# Editing a nanobody against a Pseudoalteromonas acyl carrier protein

The target is acyl carrier protein from Pseudoalteromonas: MKNKQIIKELILIQNPSVDLSNEADFSSSFAELGLDSIDVMTIVLKIKRELGIDINDEQLSKLGTVSELIEFLDNK

The starting nanobody, numbered sequentially along its chain: QVQLQESGGGLVQAGGSLRLSCAASGRTSSIVVVAWFRQTPGKEREFVAAITWSDGTTLYADSVKGRLTISRGNAKNTVSLQMNVLKPDDTAVYYCAADVRRGGISFSYWGQGTQVTVSS

Folding the sequences together gives this model.
Amino acid sequence: MKNKQIIKELILIQNPSVDLSNEADFSSSFAELGLDSIDVMTIVLKIKRELGIDINDEQLSKLGTVSELIEFLDNK
Amino acid sequence: QVQLQESGGGLVQAGGSLRLSCAASGRTSSIVVVAWFRQTPGKEREFVAAITWSDGTTLYADSVKGRLTISRGNAKNTVSLQMNVLKPDDTAVYYCAADVRRGGISFSYWGQGTQVTVSS
Repeated sequence: MKNKQIIKELILIQNPSVDLSNEADFSSSFAELGLDSIDVMTIVLKIKRELGIDINDEQLSKLGTVSELIEFLDNK
Repeated sequence: QVQLQESGGGLVQAGGSLRLSCAASGRTSSIVVVAWFRQTPGKEREFVAAITWSDGTTLYADSVKGRLTISRGNAKNTVSLQMNVLKPDDTAVYYCAADVRRGGISFSYWGQGTQVTVSS
């Protein structure tokens, strides 16, 4: 996955205690990883800055897991 | 469970200022974050700013940084968006949105919107 490493880094910046060491961890929701809505919006803004990809609120509501976010970004 | 109502929109000349307000009612103790979004016709709704209900931590979109300020309002259960040095590109319907205690990645409650129009 092209964007897996950058998304992992962005998540760990927002919550350094998050465990993403296993592939199964990428099937977790953002809330299960301890990220609140400000954390998630911060990540979305950084994605726009670093990758040039906009994620609106409706699209974000349909991306339930970290792996779904990565797949969304990889298909852009 | 939470109702939000925006006010303060209107027509203003470029370079001018407006102050938007978002009043929350209902189960307001459940609110964790209040945010402002905006949308122009034919475009996707975009994030503007957010503030945590408890400690006042703020987040801003790059396009508004330094010009817009989100804060807790003077009235109980309100959030304000002070908008300075307005540009025609700031013309949009501005929506207040709230995220509640159970967390998540999306805002569950939305106001009806208030129009801001910036003329050149």

Every structure and every effect on binding described here is predicted by computation, not measured.

## Asparagine at 106

What does asparagine in place of Ser106 do in the binder's CDR3?

By the model, the design is about as likely to bind as the starting one, which remains the current lead. Ser106 rests against target Ser61, while asparagine only grazes it, so loosening this contact seems to cost little.

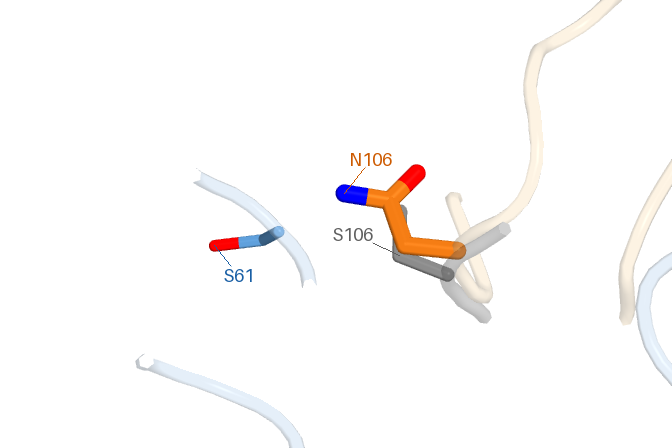
Asparagine (orange) in place of binder Ser106 (gray), with target Ser61 (blue). Dashes in these pictures mark polar contacts in a single prediction; the text follows the consensus of the predictions, so the two can differ.

## Valine at 107

What about valine in place of Phe107, next along CDR3?

The modelled chance of binding hardly moves, and the edit is not kept. The phenylalanine ring lies against target Met41, whereas the smaller valine finds no lasting partner and the binder sits differently. That shift makes the ring's own contribution hard to judge.

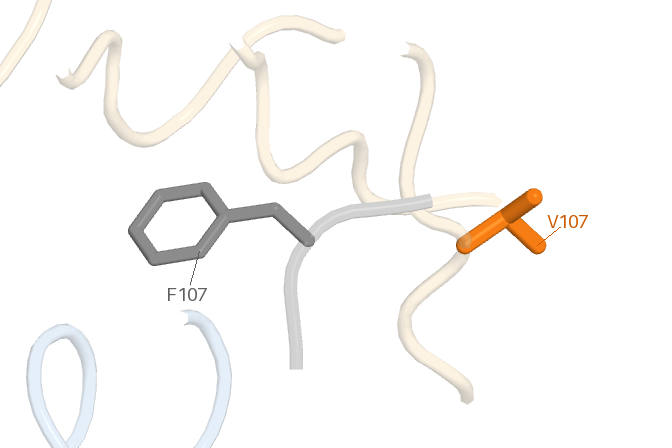
Valine in place of binder Phe107, with the old binder overlaid on the new pose and no target residue near enough to draw.

## Asparagine at 99

Does asparagine in place of Asp99, in CDR3, make a difference?

Binding is about equally likely in the model, so the current lead stands. Both side chains hydrogen-bond to target Ser37, suggesting that the bond needs no negative charge. Position 99 stops packing against Ser37, but the backbone of binder Gly104 gains a hydrogen bond to it. Binder Ile105 trades target Phe30 for Ser37 and Met41.

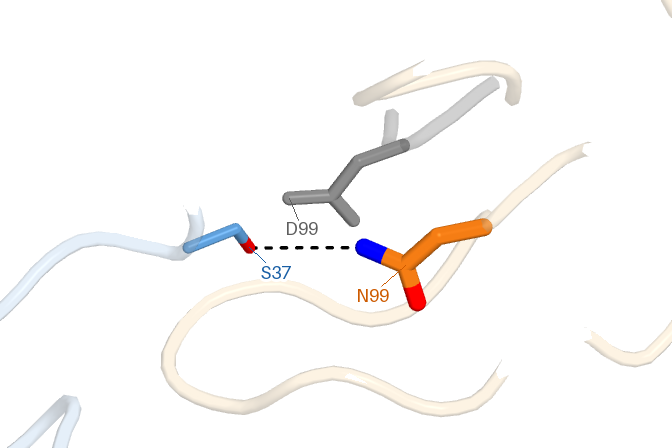
Asparagine in place of binder Asp99, with target Ser37.

## Aspartate at 57 and 106

How does the binder fare with aspartate in place of both Thr57 in CDR2 and Ser106 in CDR3?

It is far less likely to bind, by the model, and both edits are dropped. Thr57 brushes target Ile38 and Ser106 meets Ser61, but the edited binder cannot be placed with confidence. The added negative charges may be unwelcome near target Asp36 and Asp57, though neither edit is isolated.

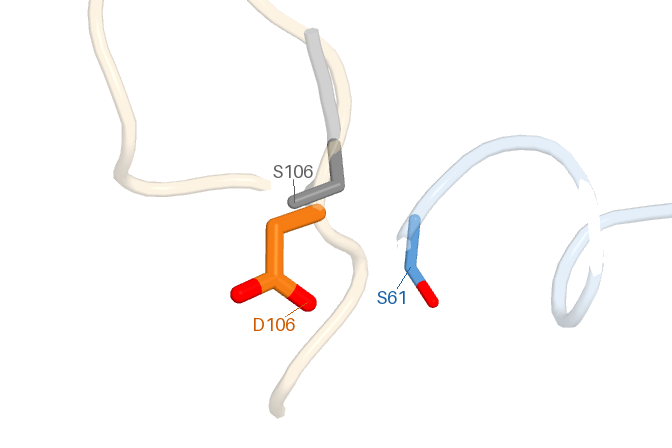
Aspartate in place of binder Ser106, with target Ser61.

## Leucine at 53, phenylalanine at 99, threonine at 105

What follows from leucine in place of Trp53, phenylalanine in place of Asp99 and threonine in place of Ile105?

The predicted likelihood of binding falls sharply, leaving the current lead unchanged. Trp53, in CDR2, has no stable target contact, whereas in CDR3 Asp99 bonds to target Ser37 and Ile105 nestles against Phe30, Val40, Leu60 and Leu63. The new design has no reliable pose. Phenylalanine's side chain cannot make the Ser37 bond, but any of the edits could contribute.

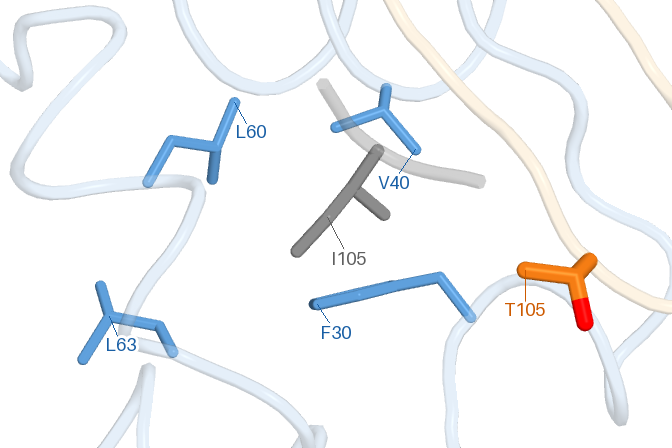
Threonine in place of binder Ile105, overlaid on the earlier pose, with target Phe30, Val40, Leu60 and Leu63.

## Proline at 99, leucine at 106

How does CDR3 respond to proline in place of Asp99 and leucine in place of Ser106?

The model finds binding much less likely, and the pair is set aside. The original polar residues meet target Ser37 and Ser61, while their replacements yield no trustworthy arrangement. Proline removes a hydrogen-bonding group and constrains the backbone, and leucine adds nonpolar bulk. Either might be responsible.

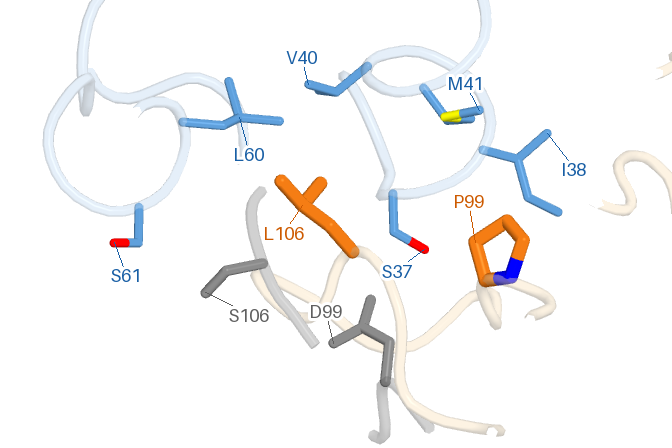
Leucine in place of binder Ser106 and proline in place of Asp99, with target Ser37, Ile38, Val40, Met41, Leu60 and Ser61.

## Glutamate at 59

What happens with glutamate in place of Leu59, in CDR2?

This edit alone makes binding far less likely, by the model, so leucine stays. Leu59 lies against Met41, Thr42 and Leu45 on a target helix, and with glutamate no convincing complex emerges. Burying a charge against this largely hydrophobic patch is probably costly.

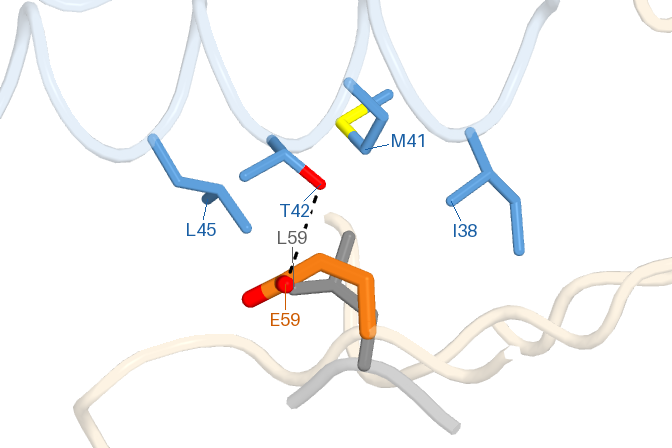
Glutamate in place of binder Leu59, with target Ile38, Met41, Thr42 and Leu45.

## Arginine at 104

What does arginine in place of Gly104 do in CDR3?

The design is more likely to bind, by the model, and becomes the current lead. Glycine only skims target Ala31, Asp36 and Ser37, whereas the long arginine hydrogen-bonds to the backbone of target Ser61. That bond may explain the gain, although nearby packing also changes: binder Ile105 leaves target Phe30 and picks up Ser37, while binder Asp99 loses its packing against Ser37.

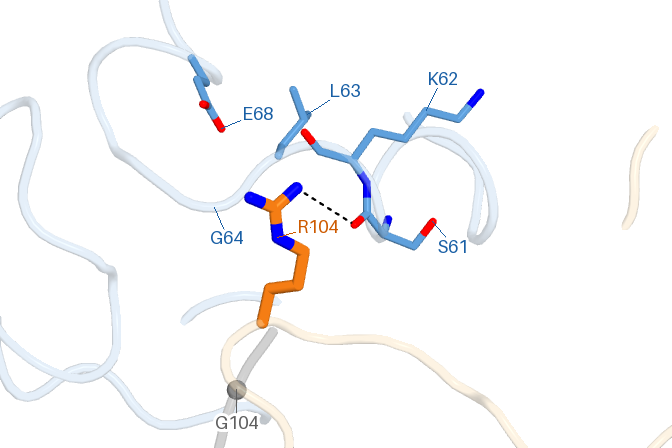
Arginine in place of binder Gly104, with target Ser61, Lys62, Leu63, Gly64 and Glu68.

## Tryptophan at 50, tyrosine at 52, threonine at 59

What if CDR2 carries tryptophan in place of Ala50, tyrosine in place of Thr52 and threonine in place of Leu59?

Its modelled prospects of binding drop steeply, and none of these edits is retained. In the current lead, Ala50 touches target Met41, Thr52 touches Ile38, and Leu59 covers Met41, Thr42 and Leu45. The edited binder has no dependable placement. The large rings may crowd the helix, or threonine may cover it too sparsely.

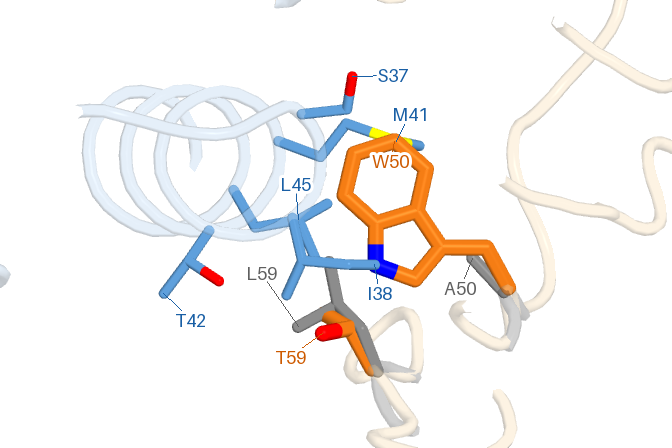
Threonine in place of binder Leu59 and tryptophan in place of Ala50, overlaid on the earlier pose, with target Ser37, Ile38, Met41, Thr42 and Leu45.

## Histidine at 52, threonine at 105

How do histidine in place of Thr52 and threonine in place of Ile105 fare together?

In the model they make binding more likely, and both join the current lead. Position 52 exchanges packing against target Ile38 for a hydrogen bond to Asp36, whose carboxylate is a natural acceptor for histidine. Thr105 keeps target Val40, gives up Ser37 and Leu60, and meets Phe30.

Elsewhere, binder Glu44, Arg45 and Ala50 gain packing against target Asn56, Asp57 and Ile38 respectively, and Arg104 loses its bond to target Ser61. Neither edit can be credited alone.

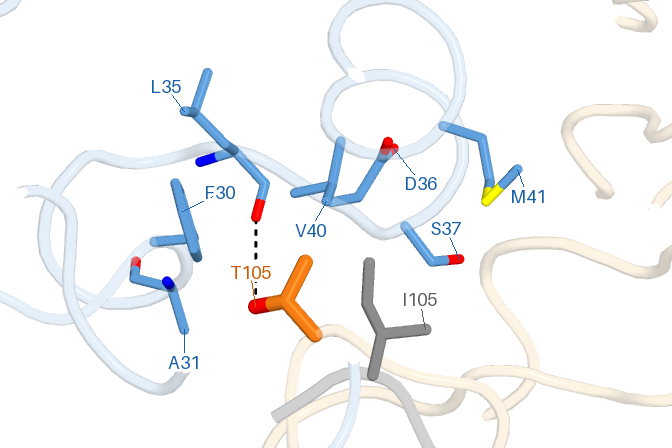
Threonine in place of binder Ile105, with target Phe30, Ala31, Leu35, Asp36, Ser37, Val40 and Met41.

## Phenylalanine at 32, methionine at 59, glycine at 99

What comes of phenylalanine in place of Val32, methionine in place of Leu59 and glycine in place of Asp99?

This design, edited in every CDR, is predicted to be much less likely to bind and is discarded. Val32 merely grazes target Asp36, but Leu59 covers the patch around Met41 and Asp99 bonds to Ser37. No credible pose remains after the edits. Glycine's missing side chain and methionine's different shape are both plausible causes, and phenylalanine is not ruled out.

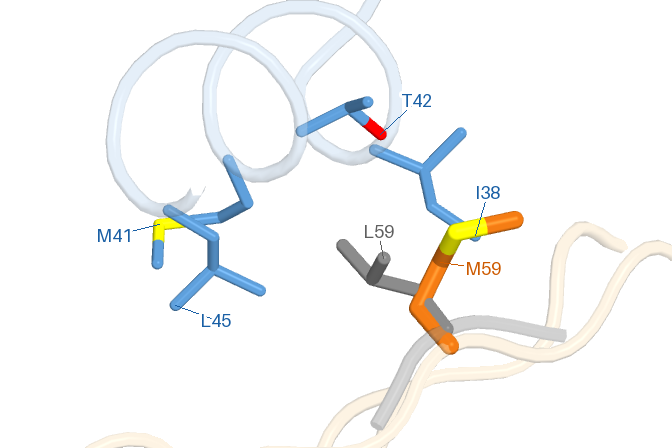
Methionine in place of binder Leu59, overlaid on the earlier pose, with target Ile38, Met41, Thr42 and Leu45.

## Phenylalanine at 59

And phenylalanine in place of Leu59, on its own?

By the model, binding becomes far less likely, so the current lead holds. Leucine's fit against target Met41, Thr42 and Leu45 gives way to an uncertain pose. Since both a charged and an aromatic replacement do badly, this position appears to need leucine's size and shape as well as its hydrophobicity.

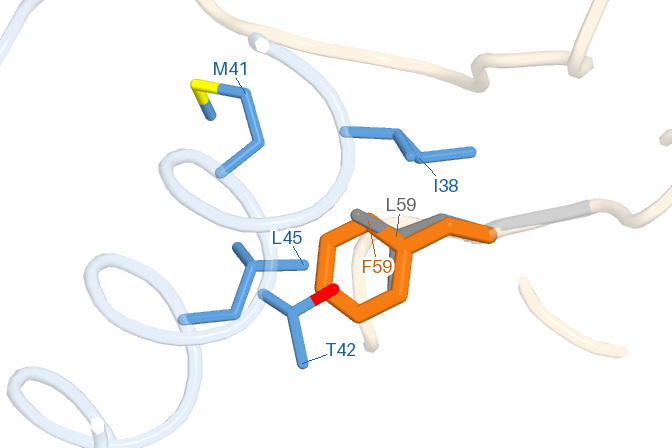
Phenylalanine in place of binder Leu59, overlaid on the earlier pose, with target Ile38, Met41, Thr42 and Leu45.

## Threonine at 32

Does threonine in place of Val32, in CDR1, make a difference?

It raises the computed likelihood of binding and enters the current lead. Valine just brushes target Asp36, and the similarly sized but polar threonine has no consistent target contact. Binder Arg104 regains its bond to the target Ser61 backbone, Thr105 reaches target Ala31, and Phe107 loses target Ser37 and Met41. The contacts at position 32 do not explain the gain.

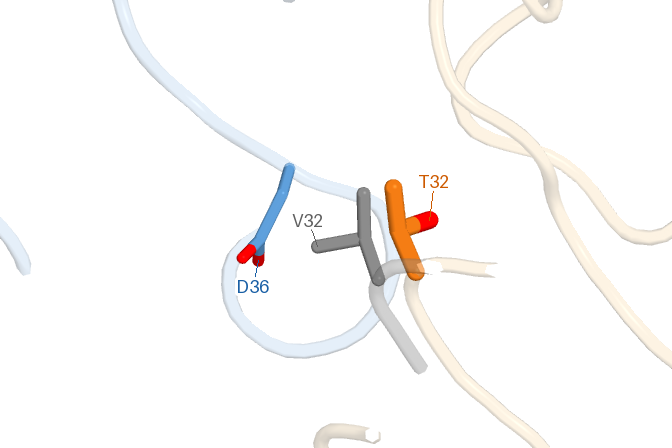
Threonine in place of binder Val32, with target Asp36.

## Serine at 99, glycine at 104, asparagine at 106

What if CDR3 takes serine in place of Asp99, glycine in place of Arg104 and asparagine in place of Ser106?

The model judges this design more likely to bind, making it the current lead. Ser99 preserves the hydrogen bond to target Ser37, and Asn106 maintains the contact with Ser61. The restored Gly104 gives up arginine's bond to the Ser61 backbone and only skims target Ala31.

Binder Thr105 gains packing against target Val40, and Phe107 returns to target Ser37 and Met41. The loop may settle better as a whole, but the edits' separate shares are unknown.

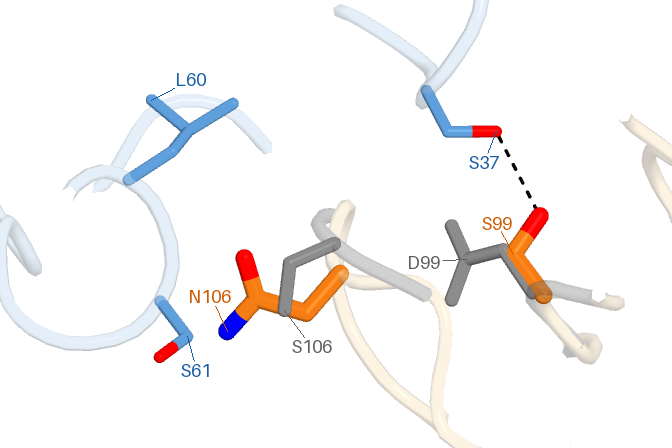
Asparagine in place of binder Ser106 and serine in place of Asp99, with target Ser37, Leu60 and Ser61.

## Leucine at 99

What is the effect of leucine in place of Ser99?

The predicted chance of binding plunges, and serine is retained. Its hydroxyl can hydrogen-bond to target Ser37, whereas leucine has no such group and leaves the binder without a reliable pose. Aspartate, asparagine and serine all make this bond, and the designs with phenylalanine, proline, glycine or leucine all suffer, which points to a need for a small polar side chain.

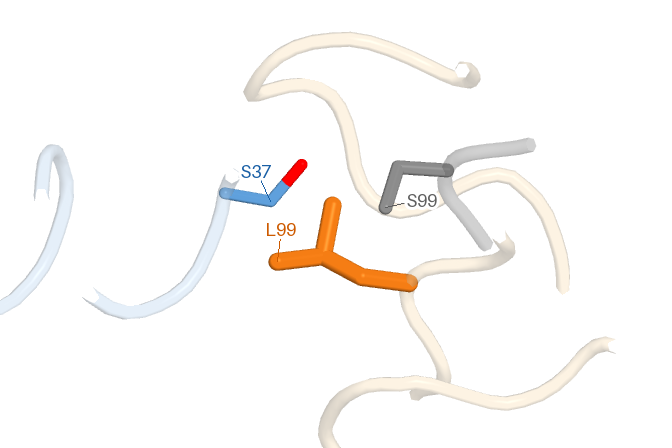
Leucine in place of binder Ser99, with target Ser37.

## Tryptophan at 106

How does the design fare with tryptophan in place of Asn106?

It is far less likely to bind, by the model, so asparagine stays. Asn106 touches target Ser61, while tryptophan spreads across Met41, Asp57, Leu60 and Ser61 and hydrogen-bonds to the Asp57 backbone. However, binder Thr105 loses target Ala31, and Phe107 loses target Met41. The bulky ring may win its contacts by unsettling its neighbors.

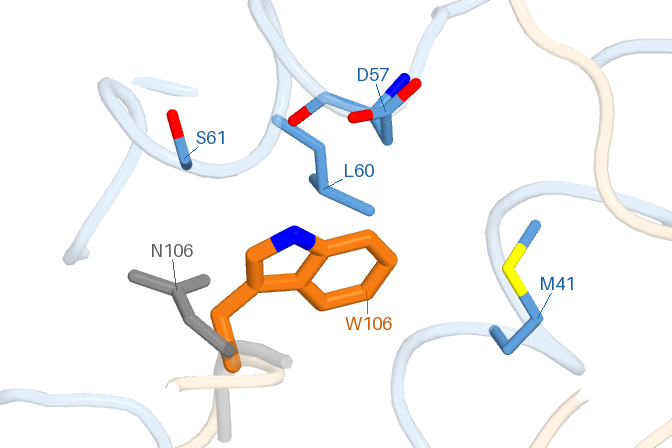
Tryptophan in place of binder Asn106, with target Met41, Asp57, Leu60 and Ser61.

## Which edits make up the final design?

The best design overall carries threonine in place of Val32, histidine in place of Thr52, serine in place of Asp99, threonine in place of Ile105 and asparagine in place of Ser106. By the model, it is far more likely to bind than the starting nanobody, and its interface is confidently predicted.

Its sequence is: QVQLQESGGGLVQAGGSLRLSCAASGRTSSITVVAWFRQTPGKEREFVAAIHWSDGTTLYADSVKGRLTISRGNAKNTVSLQMNVLKPDDTAVYYCAASVRRGGTNFSYWGQGTQVTVSS

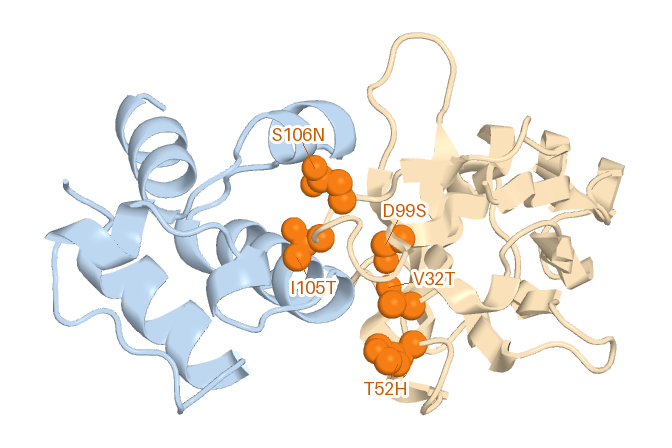
The whole final complex, with the target pale blue, the binder pale orange and side chains that differ from the start as orange spheres.

## What does this target want from a binder?

The predictions favor well-fitted nonpolar cover for the target helix bearing Ile38, Met41, Thr42 and Leu45. Binder Val33, Phe47, Ala50, Leu59 and Phe107 supply it. Leu59 appears especially sensitive, whereas valine at 107 changes the pose with little effect on the outcome.

They also favor polar partners nearby: a small hydrogen-bonding side chain at binder position 99 for target Ser37, and histidine at 52 for target Asp36. That histidine is tested only alongside Thr105, which ends up against target Phe30, Ala31, Asp36 and Val40. Serine or asparagine suits position 106, opposite target Ser61, and threonine is preferred to valine at 32 for unclear reasons.

The binder's framework holds target Asp57 through an Arg45 salt bridge and packing from Phe37 and Trp110, while Glu44 hydrogen-bonds to target Asn56. No edit tests these positions.

The predictions argue against glutamate or phenylalanine at 59, a nonpolar residue at 99, tryptophan at 106, and paired aspartates at 57 and 106. A side chain that touches more of the target does not necessarily make a design more likely to bind in the model.